# Substitutions in a nanobody against the toxin Doc

The target is the toxin Doc from Isoptericola, possibly a single domain of it.

Target sequence: MTALPTHADTLAICRRFGWHEREPGALLHVLSRPAGRQFGVELFPGVHAKAAALMDTVNRLHPLVDGNKRLSWILVLRTYQLAGLHIEADDDQAEVFVLTVAGPHLSVERIAEWLADHCQSGPSIKG

Starting nanobody, numbered sequentially along the chain: QVQLQESGGGLVQAGGSLRLSCAASGNTDSIHSMGWYRQAPGKEREFVAAISRRGTTRYADSVKGRFTISRDNAKNTVYLQMNSLKPEDTAVYYCASFLPDYWGQGTQVTVSS

Computed backbone of the complex, before any changes:
């Protein structure tokens, strides 16, 4: 079972950056979808699919007044951290990738493929 | 705070060209990456192109080869050169930034048959 960022952790992140929910419960809604199951089967099995679904859902539903693009990326990084993994990507490539996802034209599967291609074991060593 | 203002939209015949500009104002010293998006009536906003501060670019498949994103960091402005325009390019075009995370107000592009 792949762990996802908790609602409490997400609220703490938002508090630190001064980001506010567009309406009460918006973050709970967004965080619940990547954990979704249908007929007892995970809709997004594994870390890459769950992180991709989380990233996609935040950018489609806009749970915050501001900061949705940044939150989506922070939550992706957190998802990998919880799994003992990290994303290894050039900063410029990561930044433009987030912008790509912020306008829905990539499927969750395509997002997951990019994340898998840039995933490594252990904690991030980027400074 | 950063504010993004799009300009350069208008009416153009198919096959024609337009150049959009997105000017950033306010506390702009920290703007890293910017992108262009578009939204046609009744459709979701979709990604068009993005550029990092150092010039790394990505394009949606539907515009690759026809559109070019560029930036002038001294002016805090990002451009979208749109060539070989088609009626399906008709949309409101928005610019957006990442680090910091802002959206512009949009500019209408209409491509006639």
């Amino acid at each position: 079972m792949t762990a996802l960022p908790t609602h409490a952790d997400t609220l703490a992140i938002c508090r630190r950056f001064g980001w506010h929910e567009r309406e009460p419960g918006a973050l709970l809604h967004v965080l619940s979808r990547p954990a979704g199951r249908q007929f007892g089967v995970e809709l997004f099995p594994g870390v890459h699919a769950k992180a991709a679904a989380l990233m996609d859902t935040v950018n489609r539903l806009h749970p915050l007044v501001d900061g949705n693009k940044r939150l989506s990326w922070i939550l992706v990084l957190r998802t990998y951290q919880l799994a003992g993994l990290h994303i290894e990507a050039d900063d410029d490539q990561a930044e433009v990738f987030v912008l790509t996802v912020a306008g829905p034209h990539l499927s969750v599967e395509r997002i997951a493929e990019w994340l898998a291609d840039h995933c490594q074991s252990g904690p991030s060593i980027k400074g | 705070q950063v504010q993004l203002q799009e300009s350069g939209g208008g009416l153009v015949q198919a096959g024609g060209s337009l150049r959009l500009s997105c000017a950033a104002s306010g506390n702009t010293d920290s703007i890293h990456s910017m992108g262009w998006y578009r939204q046609a009536p009744g459709k979701e906003r979709e990604f068009v192109a993005a550029i990092s501060r150092r010039g790394t670019t990505r394009y949606a498949d539907s515009v690759k080869g026809r559109f070019t994103i560029s930036r002038d960091n001294a002016k805090n402005t990002v451009y979208l050169q749109m060539n070989s325009l088609k009626p399906e390019d008709t949309a409101v075009y928005y610019c957006a930034s990442f680090l910091p995370d802002y959206w512009g107000q949009g500019t209408q592009v209409t491509v006639s048959s």

All structures and binding effects described here are computational predictions rather than experimental measurements.

## R58N

In CDR2 of the starting nanobody, R58 rests against target V96 and hydrogen bonds to target T100. Replacing it with asparagine is predicted to strengthen binding, and this variant becomes the baseline.

N58 keeps both interactions, although nanobody A50 loses touch with target V96 and nanobody T56 with target D92. The arginine had no salt bridge to give up, so a shorter, neutral side chain probably does the same job with less flexibility to restrain.

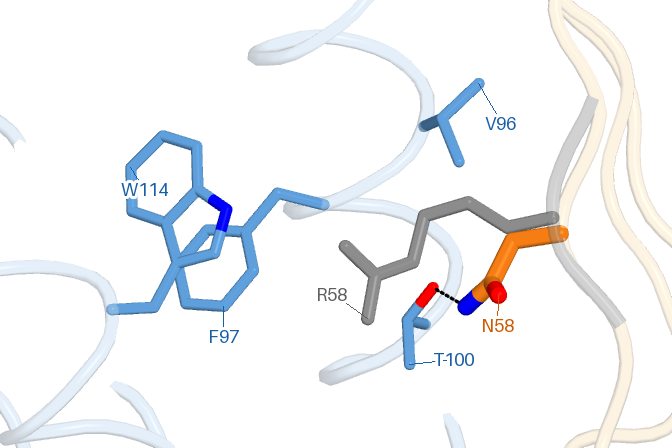
R58N near target V96 and T100, with the old side chain in gray, the new one in orange and target residues in blue. Only one of the repeated predictions is pictured each time, with dashes for its possible hydrogen bonds; the description keeps to bonds found in a majority of the models.

## S33Y

Nanobody S33, in CDR1, lies against target E95. A tyrosine here is predicted to weaken binding sharply, so serine stays.

The variant cannot be placed on the target with confidence, which leaves no new contacts to inspect. A plausible explanation is that the aromatic ring needs more room than the site offers.

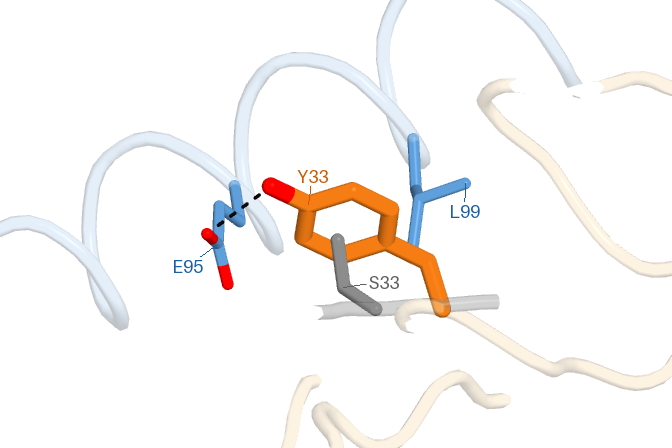
S33Y, shown with target E95 and L99.

## S33A

The same serine next to target E95 now becomes alanine. The substitution is predicted to be neutral and is not carried forward.

A33 touches target E95 and L99, and the backbone of nanobody R53 gains a hydrogen bond to E95. In this baseline, a small side chain seems sufficient even without a hydroxyl group.

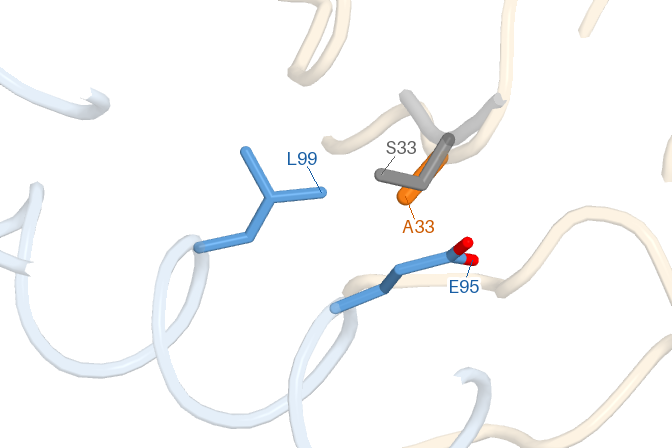
S33A beside target E95 and L99.

## F98W

F98, in the nanobody's CDR3, nestles among target K69, R70, E95, V98 and L99. Enlarging it to tryptophan is predicted to be strongly deleterious, and the baseline is unchanged.

W98 keeps these neighbors and also reaches target W73. However, nanobody D101 loses its hydrogen bond to the backbone of target R70 and moves close to the like-charged target D66, while nanobody H32 leaves target E95. The larger ring may fit only by disturbing its surroundings in this version of the loop.

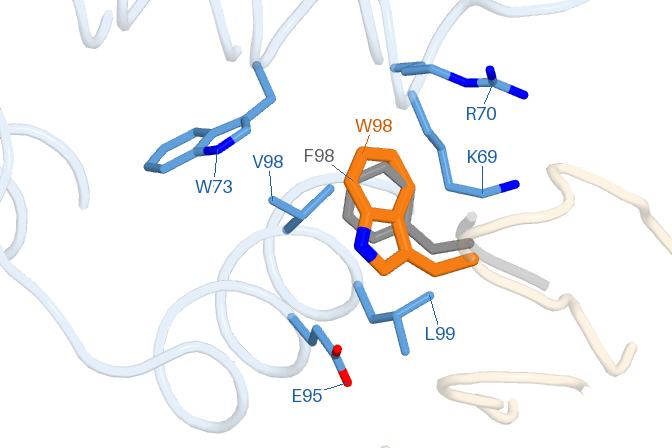
F98W among target K69, R70, W73, E95, V98 and L99.

## L99A

The nanobody's own L99, also in CDR3, leans on target R70. Trimming it to alanine is predicted to boost binding, making this the new baseline.

A99 still touches R70. Nanobody R54 gains a salt bridge with target D92, and the backbone of nanobody D101 hydrogen bonds to target D66, although the two acids sit close together. Nanobody H32 loses contact with target E95, and nanobody Y37 loses packing against target L99 and A102. The leucine's bulk appears unnecessary, and removing it may let CDR3 settle more comfortably.

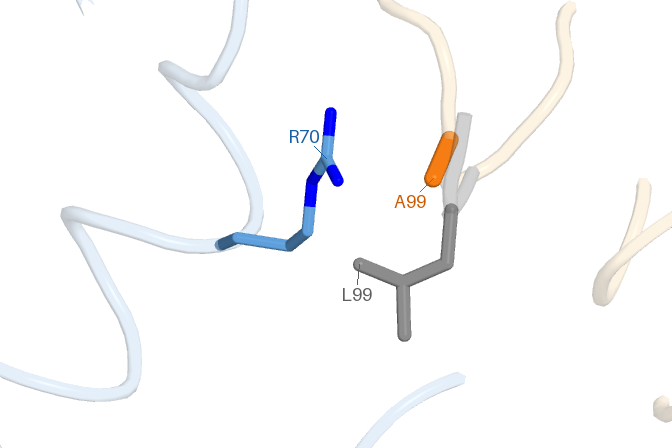
L99A next to target R70, with the old binder laid onto the new pose.

## M34F

Nanobody M34, in CDR1, only grazes target L99. With phenylalanine in its place, binding is predicted to diminish, so methionine is retained.

F34 is just as peripheral. Nanobody Y37 gains contact with target A102, and nanobody S52 and R53 with target E95, but the hydrogen bonds from nanobody S33 to E95 and from nanobody D101 to target D66 disappear. Position 34 usually points into a nanobody's core, so the effect is probably indirect, through shifts in the loops.

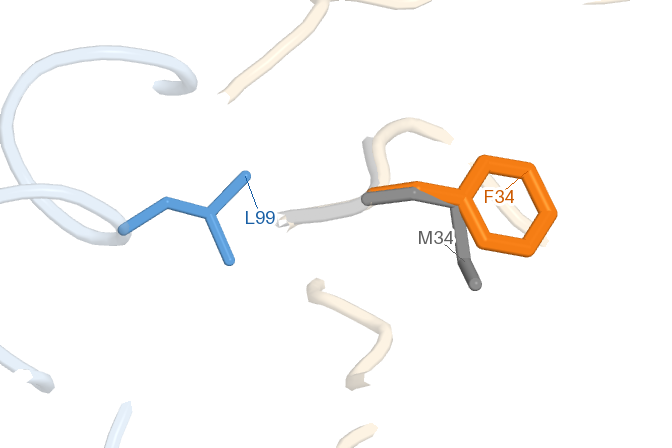
M34F, shown with target L99.

## S33D

In the current baseline, nanobody S33 both touches target E95 and hydrogen bonds to it. Aspartate at this position is predicted to diminish binding greatly and is set aside.

No reliable pose emerges. Aspartate is fairly small, so charge is the likelier problem: it would put a carboxylate beside that of E95, in place of a hydrogen bond donor.

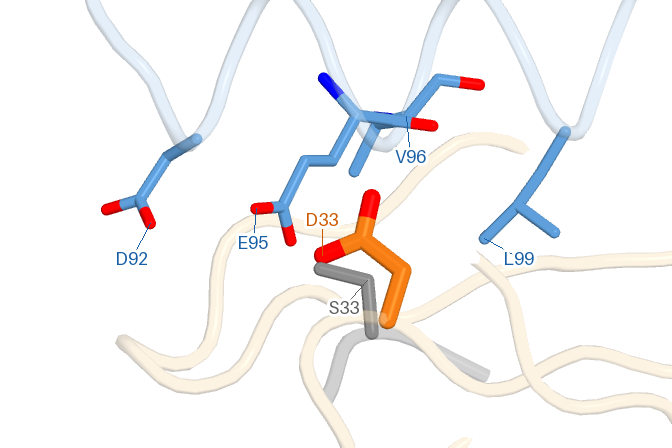
S33D near target D92, E95, V96 and L99, with the variant laid onto the earlier design's pose.

## F98L

Leucine replaces nanobody F98, whose ring contacts target K69, R70, E95, V98 and L99. Predicted binding is essentially unchanged, and phenylalanine remains.

L98 reaches the same residues. Nanobody H32 and S52 gain contact with target E95, as does nanobody A50 with target V96, while nanobody D101 loses some of its hold on target G67 and N68. The site seems to need nonpolar bulk more than an aromatic ring as such.

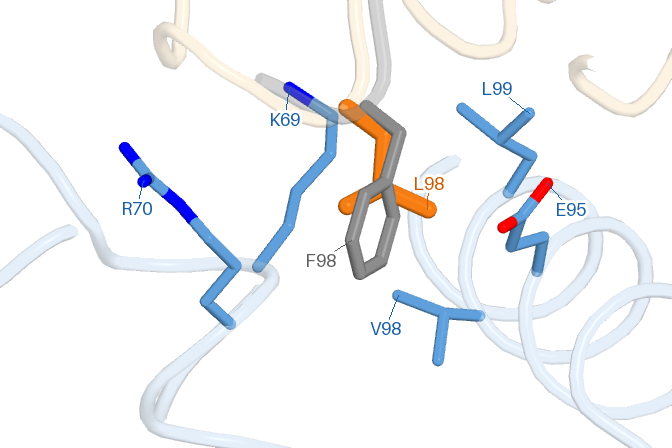
F98L surrounded by target K69, R70, E95, V98 and L99.

## A99W

Nanobody A99, which touches target R70, is exchanged for tryptophan. This is predicted to weaken binding substantially, so the baseline keeps alanine.

W99 finds no partner beyond R70. Nanobody D101 now rests on target K69 but loses its packing and a hydrogen bond with target N68, and nanobody S52 loses its hydrogen bond to target D92. Together with L99A, this suggests that bulk at position 99 pushes useful contacts out of place.

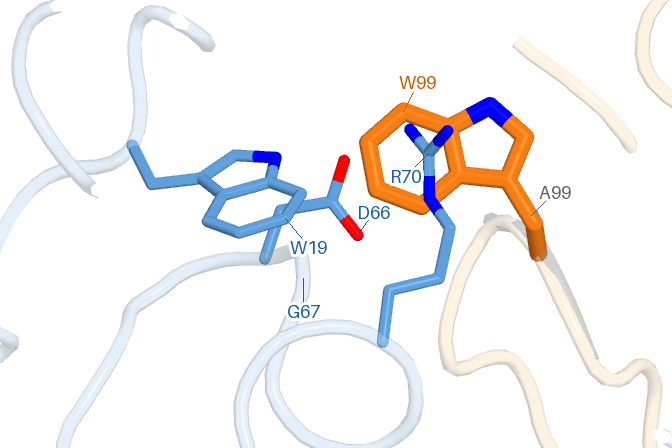
A99W near target W19, D66, G67 and R70.

## R54N

In CDR2, nanobody R54 lies against target D92 and forms a salt bridge with it. Asparagine is predicted to be neutral here and is not adopted.

N54 stays against D92 and makes a hydrogen bond instead, while nanobody D101 loses packing with target N68. The positive charge appears dispensable, perhaps because a salt bridge exposed to water offers little more than a neutral hydrogen bond.

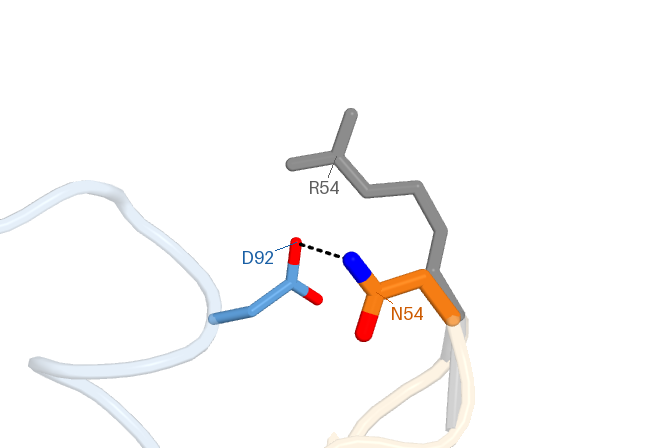
R54N beside target D92.

## D101T

Nanobody D101, in CDR3, forms a salt bridge with target K69 and hydrogen bonds to target D66, G67 and N68, despite the nearby negative charge of D66. Changing it to threonine is predicted to be highly deleterious, and aspartate stays.

The model gives no trustworthy arrangement for this complex. Threonine cannot form the salt bridge and is less suited to accepting hydrogen bonds from the target backbone. These losses probably far outweigh any relief of repulsion from D66.

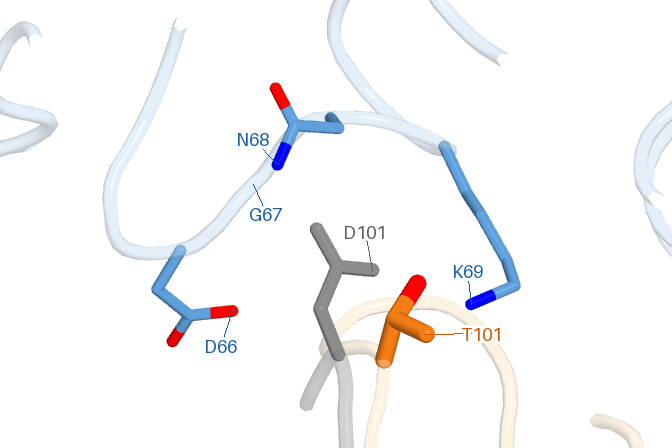
D101T near target D66, G67, N68 and K69, with the variant laid onto the earlier design's pose.

## S33A with A99 present

Alanine is tried again at nanobody S33, which now hydrogen bonds to target E95 as well as touching it. This time the substitution is predicted to weaken binding, and serine is kept.

A33 still touches E95 but cannot make the side-chain hydrogen bond. Nanobody D101 gains packing with target K69 yet loses hydrogen bonds to target D66, G67 and N68. The earlier baseline had no bond from S33 to lose, which may explain why the same substitution was neutral there.

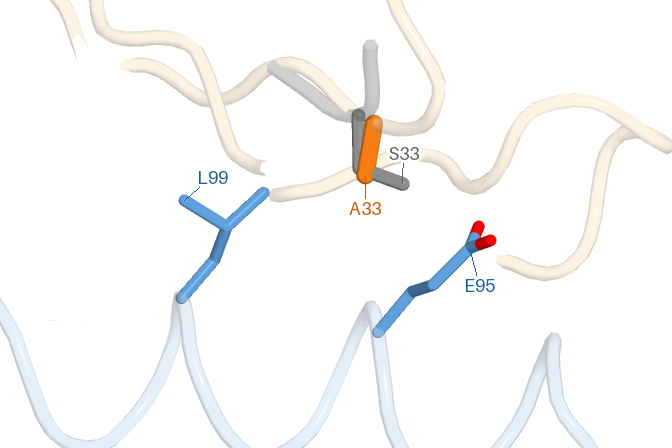
S33A in the A99 background, shown with target E95 and L99.

## F98H

Histidine takes the place of nanobody F98 amid target K69, R70, E95, V98 and L99. Binding is predicted to weaken markedly, so the baseline stands.

H98 no longer reaches R70, and nanobody D101 loses packing and a hydrogen bond with target N68. Since leucine is tolerated, histidine's polarity is a likely cause: it is a poor match for V98, L99 and the hydrocarbon stems of the charged residues.

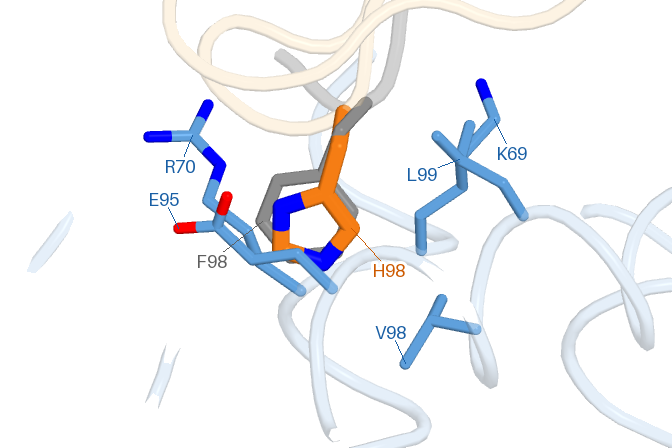
F98H among target K69, R70, E95, V98 and L99.

## S33R

Nanobody S33, the hydrogen bond partner of target E95, becomes arginine. The variant is predicted to diminish binding severely and is dropped.

Its position on the target is too uncertain to yield contacts. Arginine could in principle pair with E95, but, as with tyrosine, there is probably no space for so large a side chain.

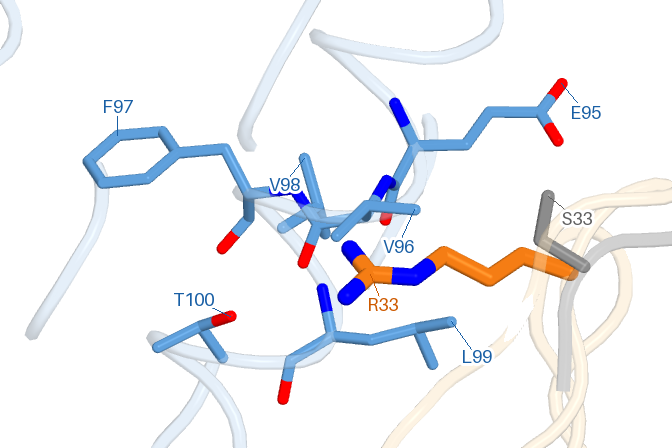
S33R near target E95, V96 and L99, with the variant laid onto the earlier design's pose.

## S52D

In CDR2, nanobody S52 sits against target D92 and hydrogen bonds to it. An aspartate here is predicted to be very deleterious, so serine is retained.

D52 still touches D92, but the hydrogen bond gives way to a close approach of like charges. Nanobody N58 also loses its bond to target T100, and nanobody D101 its bonds to target D66 and G67. Repulsion probably unsettles the wider interface, and new packing by nanobody Y37 and D101 does not compensate.

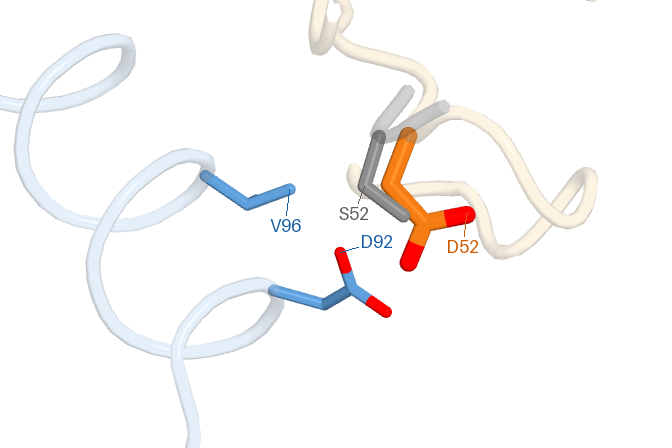
S52D beside target D92 and V96.

## P100S

Nanobody P100, in CDR3, makes only glancing contact with target D66 and R70. Substituting serine is predicted to be beneficial, and the variant becomes the baseline.

The backbone of S100 hydrogen bonds to target K69. Nanobody A99 trades its packing against target R70 for a backbone hydrogen bond, nanobody F98 loses contact with K69, and nanobody R53 gains a salt bridge with target E95. Proline restricts the backbone and lacks an amide hydrogen, so the gain may owe more to its removal than to serine's hydroxyl.

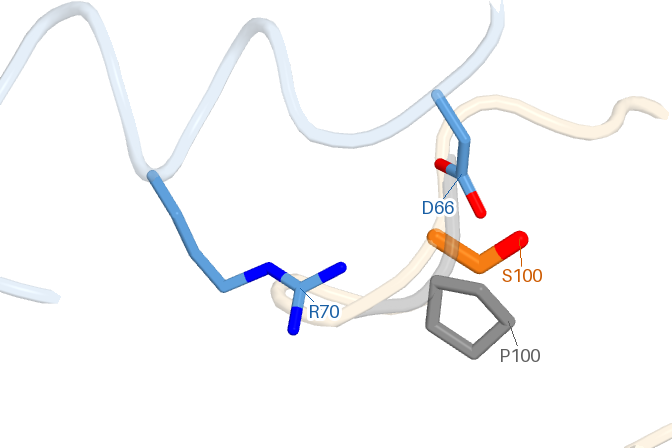
P100S near target D66 and R70.

## T56I

Nanobody T56, in CDR2, scarcely reaches target D92 and V96. Isoleucine is predicted to leave binding about the same and is not carried forward.

I56 rests against D92, with no changes elsewhere. A nonpolar side chain beside an acid at the edge of the interface probably has little to gain.

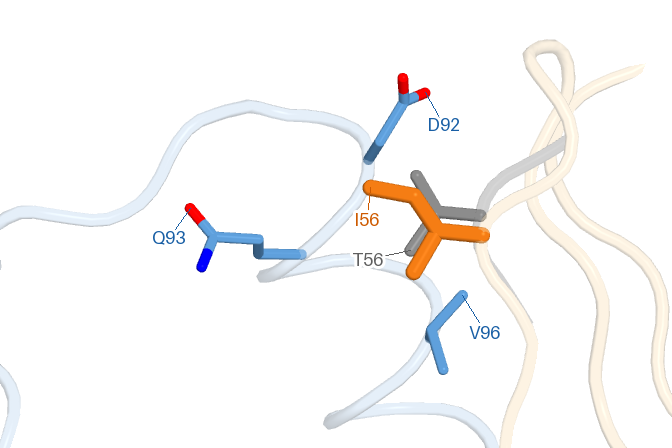
T56I near target D92, Q93 and V96.

## R53H

In CDR2, nanobody R53 forms a salt bridge with target E95. The change to histidine is predicted to be neutral, and arginine stays.

H53 gives up the bridge and only brushes target D92, while nanobody Y37 regains packing against target L99. Either that contact compensates or, as at position 54, the salt bridge contributes little.

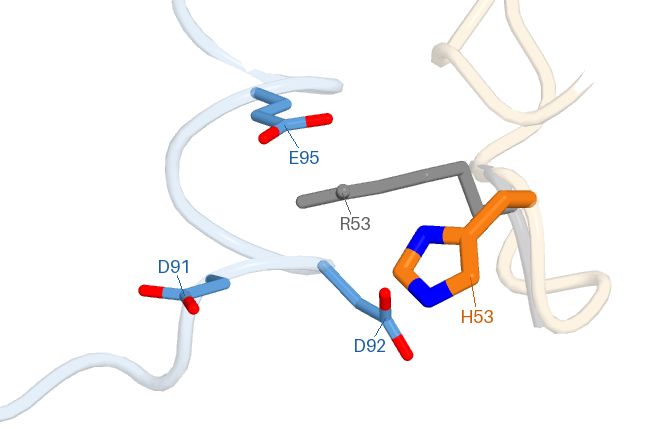
R53H near target D91, D92 and E95.

## F98W with A99 and S100 present

Tryptophan is tried again at nanobody F98, which now contacts target R70, E95, V98 and L99. In this setting it is predicted to have no appreciable effect on binding, so phenylalanine remains.

W98 touches R70, E95 and V98, loses L99 and adds a hydrogen bond to E95. Unlike before, the rest of the interface holds. The smaller, more flexible neighbors at positions 99 and 100 may help accommodate the ring, though neither is tested alone for this effect.

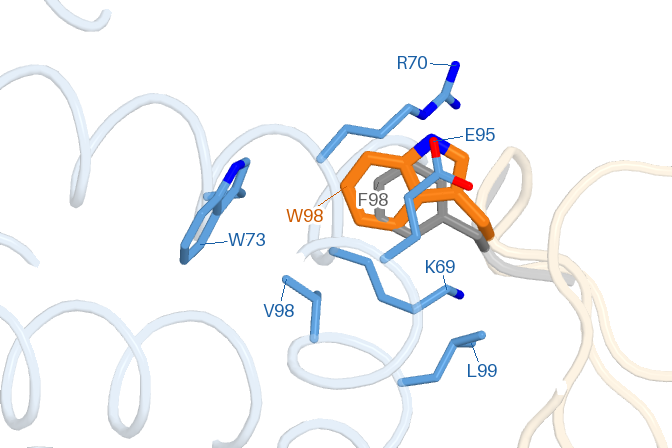
F98W in the A99 and S100 background, shown with target K69, R70, W73, E95, V98 and L99.

## The resulting design

The best design combines R58N, L99A and P100S. It is predicted to bind far more strongly than the starting nanobody, and its interface is modelled with confidence.

Final sequence: QVQLQESGGGLVQAGGSLRLSCAASGNTDSIHSMGWYRQAPGKEREFVAAISRRGTTNYADSVKGRFTISRDNAKNTVYLQMNSLKPEDTAVYYCASFASDYWGQGTQVTVSS

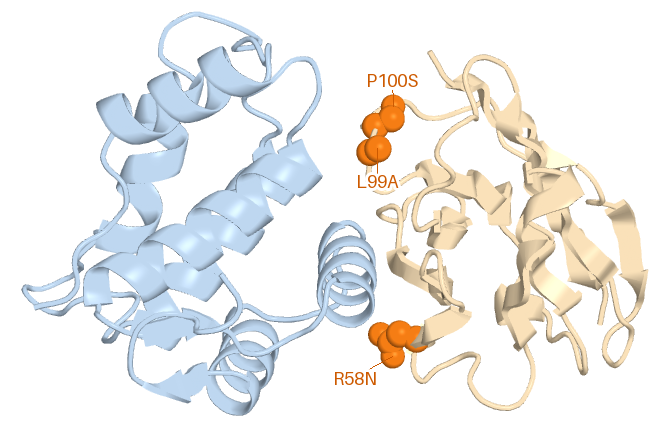
The whole final complex, with the target in pale blue, the binder in pale orange and the side chains that differ from the start as orange spheres.

## What this target wants from a binder

The predictions favor a binder that grips two neighboring features. At the target's D66 to R70 segment, nanobody D101 supplies a carboxylate for K69 and a network of hydrogen bonds, supported by the backbone of nanobody S97, A99 and S100. A small residue at 99 and serine rather than proline at 100 suit this arrangement.

Along the target helix bearing D92 to T100, the predictions favor compact polar side chains: serine at nanobody 33 for E95, serine at 52 for D92 and asparagine at 58 for T100. Nanobody position 98 bridges the two features and wants nonpolar bulk, either phenylalanine or leucine, with tryptophan tolerated only in the remodelled loop. Framework Y37 and F47 contact the target around L99 and G103, though their importance is untested. Nanobody positions 53, 54 and 56 appear more forgiving.

The changes predicted to weaken binding mark what to avoid in the nanobody: acids at 33 or 52 facing the target's acids, large side chains at 33 or 99, phenylalanine at 34, histidine at 98 and loss of the aspartate at 101.